# Side-chain replacements in a minibinder against a putative kinase inhibitor protein

The target was a putative kinase inhibitor protein from Hyphomicrobiales.

Target sequence: MKVSADGDNASPAIDWKTGPEGTRCFVVLMEDPDAAQPKPFVHWVVYDIPGNVTGLREGLPTEPILQDPKGVKQGTNSAGRTGYFGPKPPVGDPAHSYHFQVFALDVSSLDLDPGAPRDEVLSAMKGHVLASGRLVGTFERPSVK

Starting binder: GRFRLILEIELNPEGRSEEEVKRIGREFAEFFTEMLKEYERLDEVEIRLPEYGSEYFSARSLEEYRRGVEEAVDRLLSR

All structures, and all judgments of whether binding rose, fell or held steady, were computed rather than measured.

## I9L, E10W and F31L

In the binder's first strand, Ile9 grazed target Ser132 and Gly133, and Glu10 formed a backbone hydrogen bond with Ser132. Helical Phe31 packed against target Trp16, Lys17, Gly19, Phe26 and Val102. Replacing all three brought a large predicted loss. No reliable binding arrangement emerged, and no single replacement could be blamed.

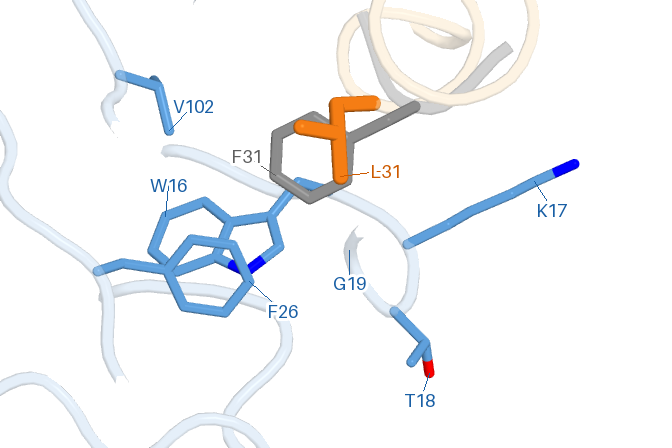
F31L near target Trp16, Phe26 and Val102, with the old side chain gray, the new one orange and target residues blue. In every panel, a dashed line is a polar contact in that particular model; the text goes by what most predictions agree on, which may be fewer bonds.

## E27Y

Glu27, in the binder's first helix, lay against target Pro20 and hydrogen-bonded to the Glu21 backbone. Tyrosine was predicted to destabilize the complex greatly. The candidate could not be placed with confidence, perhaps because the ring crowded this target loop.

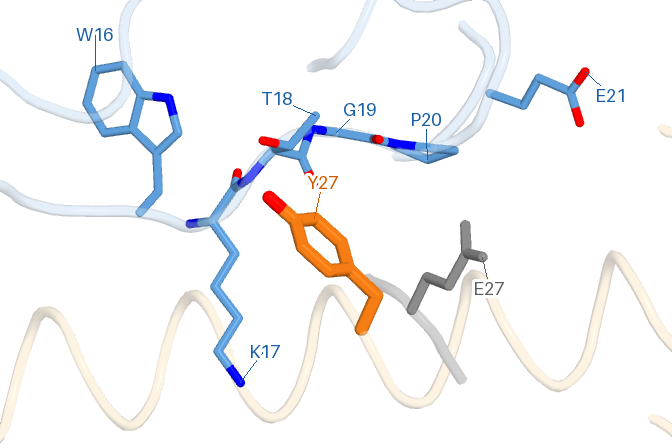
E27Y beside target Pro20 and Glu21.

## E10L, R16M and F28M

Binder Glu10 paired with target Ser132, and loop residue Arg16 brushed Asp106 and Leu130. Helical Phe28 covered target Pro20, Val102, Ala104 and Ala131 through Gly133. Together the replacements gave a large predicted gain, and this candidate became the best design so far.

Leu10 kept the backbone bond, Met16 grazed Leu130, and Met28 touched only Pro20, Ala131 and Ser132. Elsewhere, binder Phe31 gained a backbone bond to target Lys17, Phe3 reached Gly137 and Glu34 reached Asp15. Binder Glu30 lost its salt bridge to Lys17, Phe32 left Leu135 and Met35 left Val102. Flexible methionine may have let the helix settle differently, but no replacement was tested alone.

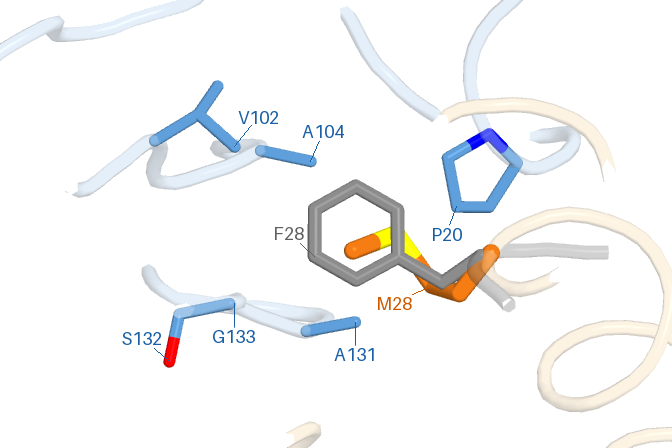
F28M among target Pro20, Val102, Ala131 and Ser132.

## R23K

Arg23 of the binder helix packed against target Glu21 and formed a salt bridge with it. Lysine left predicted binding about the same and was not adopted. It preserved the salt bridge, as its positive charge would suggest.

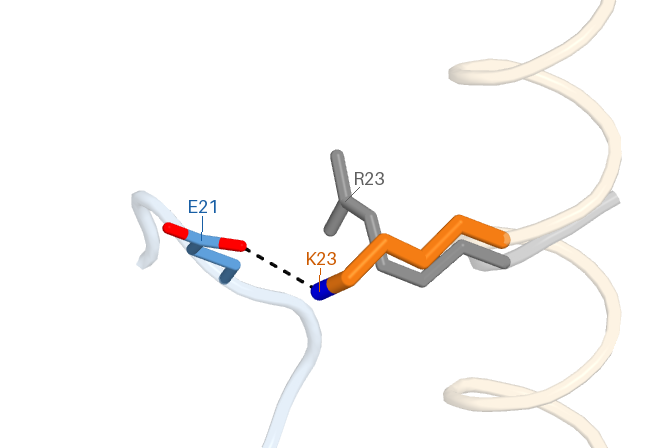
R23K beside target Glu21.

## L5Y, L7F and E34G

Binder strand residues Leu5 and Leu7 rested on target Leu135, while helical Glu34 lay along Asp15, Trp16 and Lys17. The combination was expected to hurt considerably. Tyr5 added contact with Gly137 and Phe7 with Gly133 and Arg134, but Gly34 hardly reached the target, and binder Phe3 left Gly137. Crowding by the rings or a helix weakened by glycine could have been responsible.

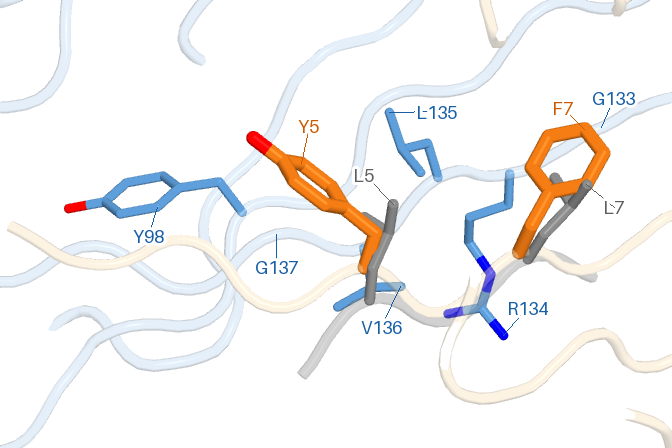
L5Y and L7F near target Gly133 through Gly137.

## G1Y

The binder's terminal Gly1 only skimmed target Glu140 and Pro142. With tyrosine, essentially no change in binding was predicted, so glycine stayed. The ring met target Pro94, Phe139 and Arg141, but contacts from a presumably mobile terminus may be worth little.

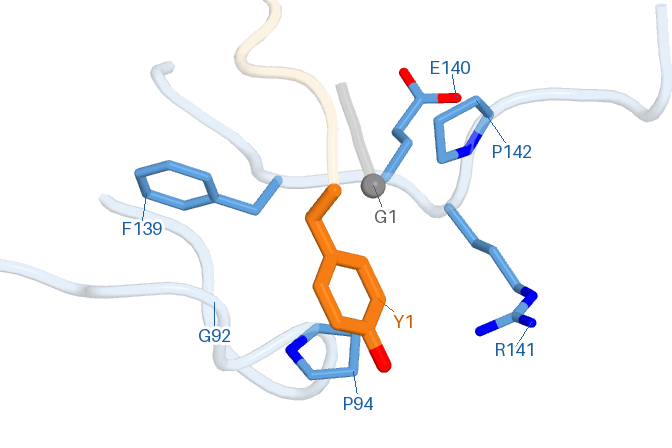
G1Y near target Pro94, Phe139 and Arg141.

## F32W

Phe32, in the binder helix, packed against target Val102 and Gly133. A large predicted loss followed its enlargement to tryptophan. Trp32 also reached Leu135, but binder Arg2 lost its backbone bond to target Glu140. The bigger ring may have shifted the binder enough to loosen that end of the strand.

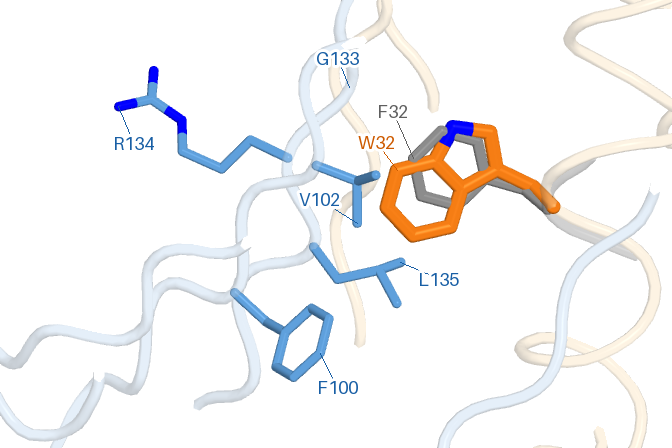
F32W near target Val102, Gly133 and Leu135.

## I6T

Binder Ile6 paired through its backbone with target Val136. Threonine was predicted to stabilize the complex, and this candidate became the best design so far. The backbone bond persisted, so the contacts did not explain the gain. Threonine suits strands as isoleucine does, and its polarity may better fit a partly exposed position.

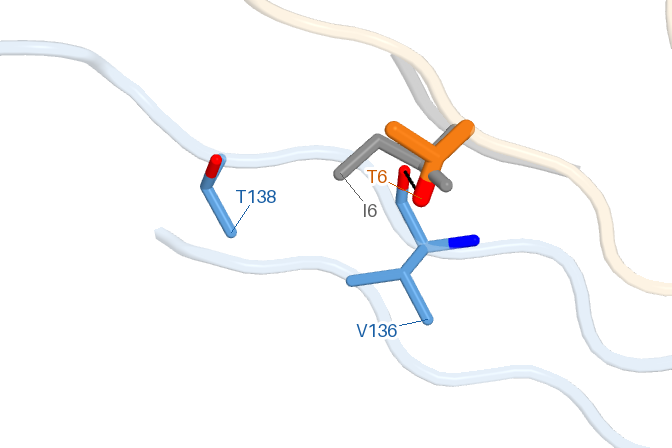
I6T beside target Val136 and Thr138.

## F3R

Phe3 of the binder strand lay on target Gly137 and Thr138. Arginine was expected to hurt substantially. It made only glancing contact with Thr138 and Phe139, suggesting that a flexible, charged chain could not replace a flat ring over glycine.

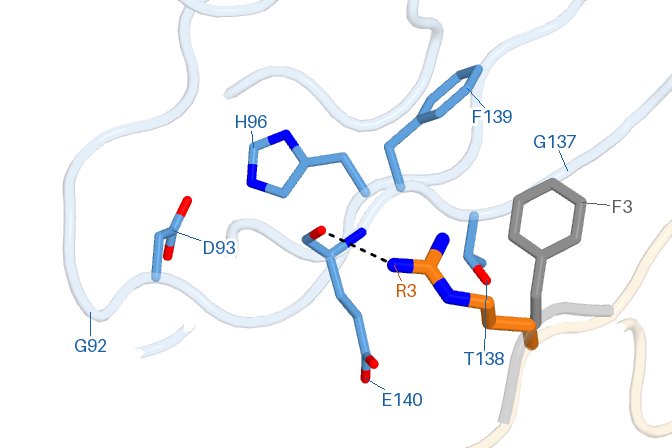
F3R near target Gly137, Thr138 and Phe139.

## M35R

Binder Met35 extended from the helix to target Ile14 and Phe100. The arginine candidate showed a large predicted loss. It had no dependable docked structure, plausibly because this hydrophobic site could not accommodate a charge.

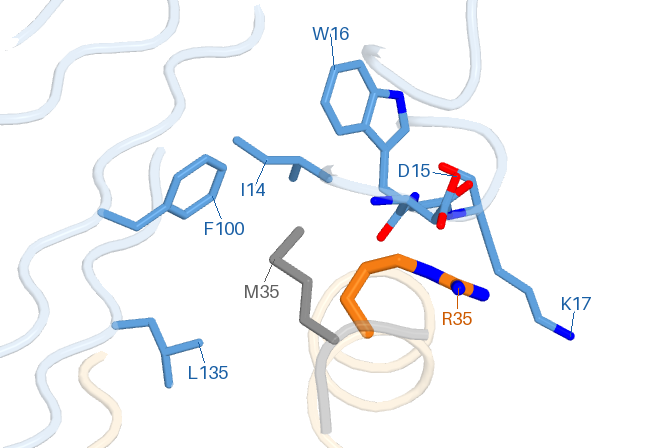
M35R, laid onto the earlier design's pose, near target Ile14 and Phe100.

## R23K in the Thr6 background

Binder Arg23 still packed against target Glu21 and formed the salt bridge. Here lysine was predicted to destabilize the complex markedly. The bridge survived, but binder Arg2 lost its bond to target Glu140, and Phe3 left Thr138. The local contacts did not explain why this result differed from the earlier one, so a specific need for arginine remained doubtful.

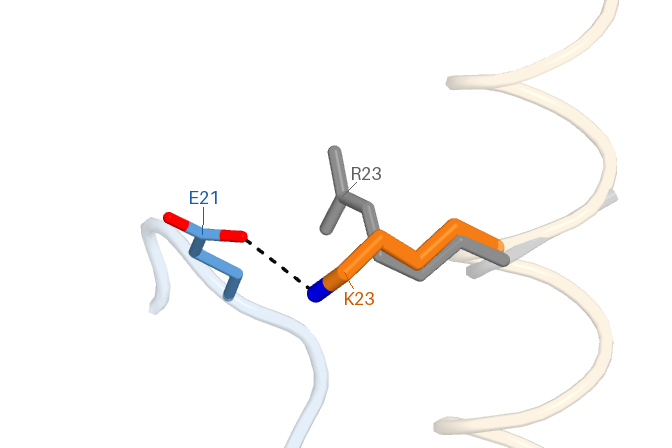
R23K next to target Glu21.

## F31E

Binder Phe31 packed against target Trp16, Gly19, Phe26 and Val102, with a backbone bond to Lys17. Glutamate produced a large predicted loss. No trustworthy complex was obtained, probably because a carboxylate suited this largely nonpolar pocket poorly.

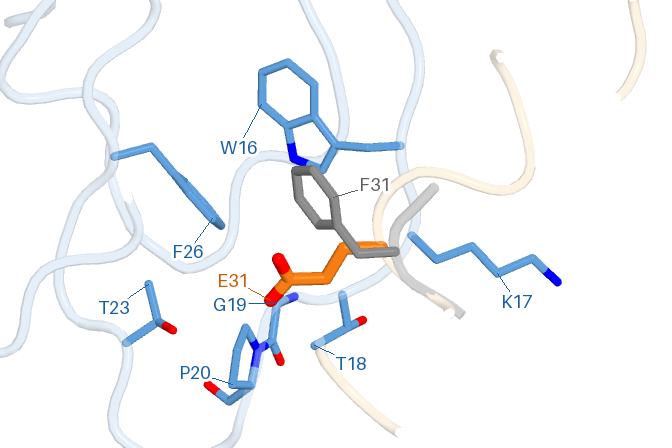
F31E, laid onto the earlier design's pose, near target Trp16, Lys17 and Phe26.

## R2Y, F31Y and F32W

Binder Arg2 paired with the backbone of target Glu140, Phe31 occupied the Trp16 pocket, and Phe32 touched Phe100, Val102 and Gly133. These replacements were expected to hurt severely. The binder's placement became uncertain. F32W had already caused a predicted loss alone, so the other two could not be judged.

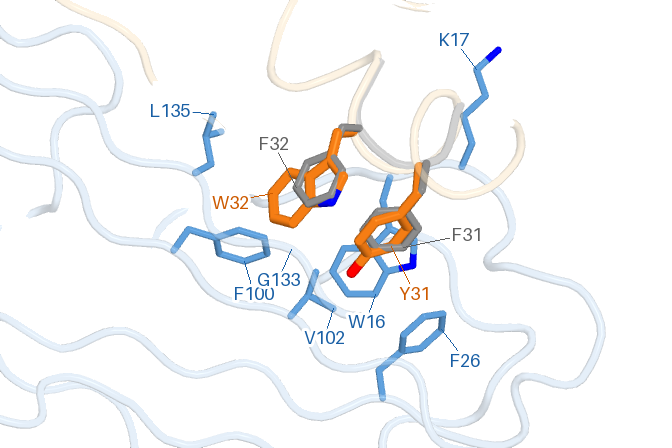
F31Y and F32W, laid onto the earlier design's pose, near target Trp16, Phe26, Phe100 and Val102.

## E30Q

Glu30 of the binder helix made only marginal contact with target Lys17. Glutamine brought a large predicted loss, with no credible binding arrangement. So slight a contact did not account for this, although longer-range attraction to the lysine may have mattered.

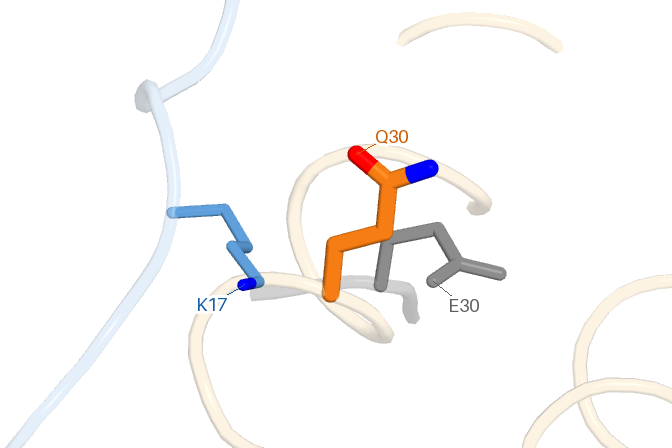
E30Q beside target Lys17.

## F3E, L10E and N12D

Along the binder strand, Phe3 covered target Gly137 and Thr138, Leu10 paired with Ser132, and Asn12 hydrogen-bonded to the backbones of Val129 and Leu130. The three acidic replacements were predicted to destabilize the complex strongly.

Glu3 touched Phe139 instead, Glu10 kept its backbone bond, and Asp12 lost both bonds. Binder Arg23 also stopped packing against target Glu21. Aspartate lacks asparagine's side-chain hydrogen-bond donor, which may have contributed, as may the removal of the Phe3 ring.

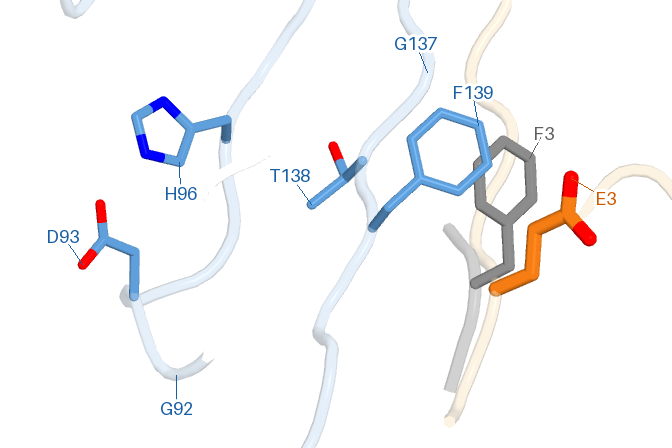
F3E near target Gly137, Thr138 and Phe139.

## R4Q, L10W and I24Y

Binder Arg4 paired with target Thr138 and packed against Glu140, forming a salt bridge. Leu10 paired with Ser132, and helical Ile24 rested on Pro20. The outcome was a large predicted loss, with no well-defined complex. The effects of the lost charge and the added bulk could not be separated.

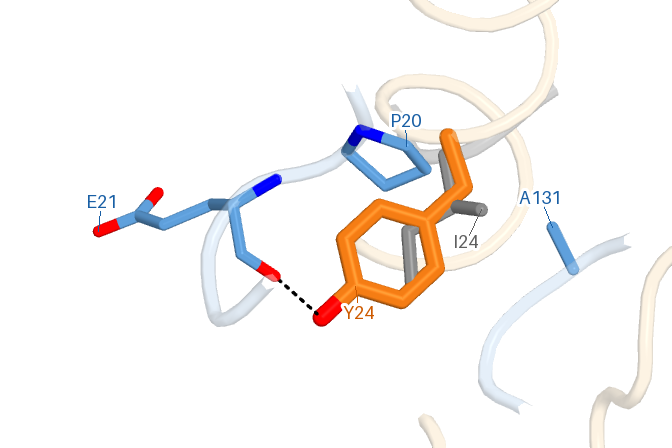
I24Y near target Pro20, Glu21 and Ala131.

## L36M

Leu36 of the binder helix only brushed target Leu135. Methionine was expected to hurt greatly, and the candidate could not be docked reliably. The interface contacts offered no explanation, though leucine may have supported the binder's own fold.

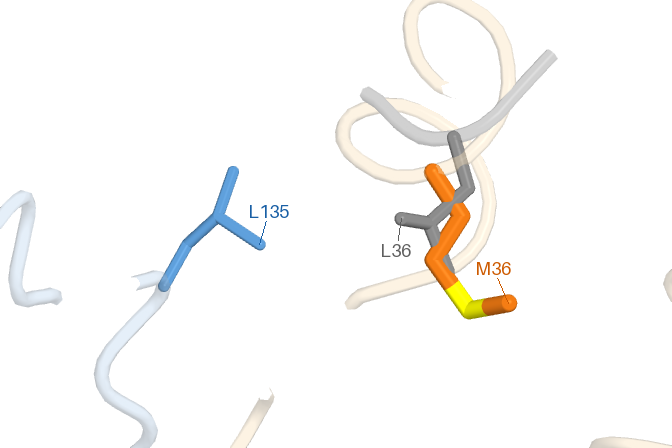
L36M beside target Leu135.

## Final design

The best design overall carried I6T, E10L, R16M and F28M. It showed a large predicted gain over the starting binder, and its interface was modelled with confidence.

Final binder: GRFRLTLEILLNPEGMSEEEVKRIGREMAEFFTEMLKEYERLDEVEIRLPEYGSEYFSARSLEEYRRGVEEAVDRLLSR

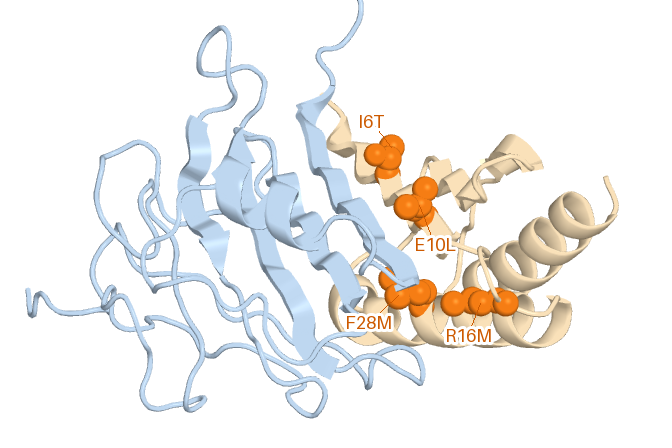
The final complex, with the target pale blue, the binder pale orange and side chains that differ from the start shown as orange spheres.

## What the predictions favored

The predictions favored a binder strand that paired with the target's edge strand, using the backbones of binder residues 2, 4, 6, 8, 10 and 12 along target Glu140 to Leu130. Threonine was preferred to isoleucine at position 6, and phenylalanine to arginine at position 3. The best design also kept leucines 5 and 7 on target Leu135, Arg4 against Glu140, and Asn12 bonded to Val129, although none was tested alone.

On the binder helix, the predictions favored hydrophobic side chains of suitable size: Phe31 against target Trp16 and Phe26, Phe32 against Phe100 and Val102, and Met35 against Ile14. Met28, near Pro20, was favored only in combination with Leu10 and Met16. At the rim, Glu27 and Arg23 engaged target Glu21, and Glu30 and Leu36 appeared worth retaining for unclear reasons.

The predictions argued against charge at binder positions 3, 31 and 35, tyrosine at 27 and tryptophan at 32. Extra contacts from larger rings did not by themselves bring a predicted gain.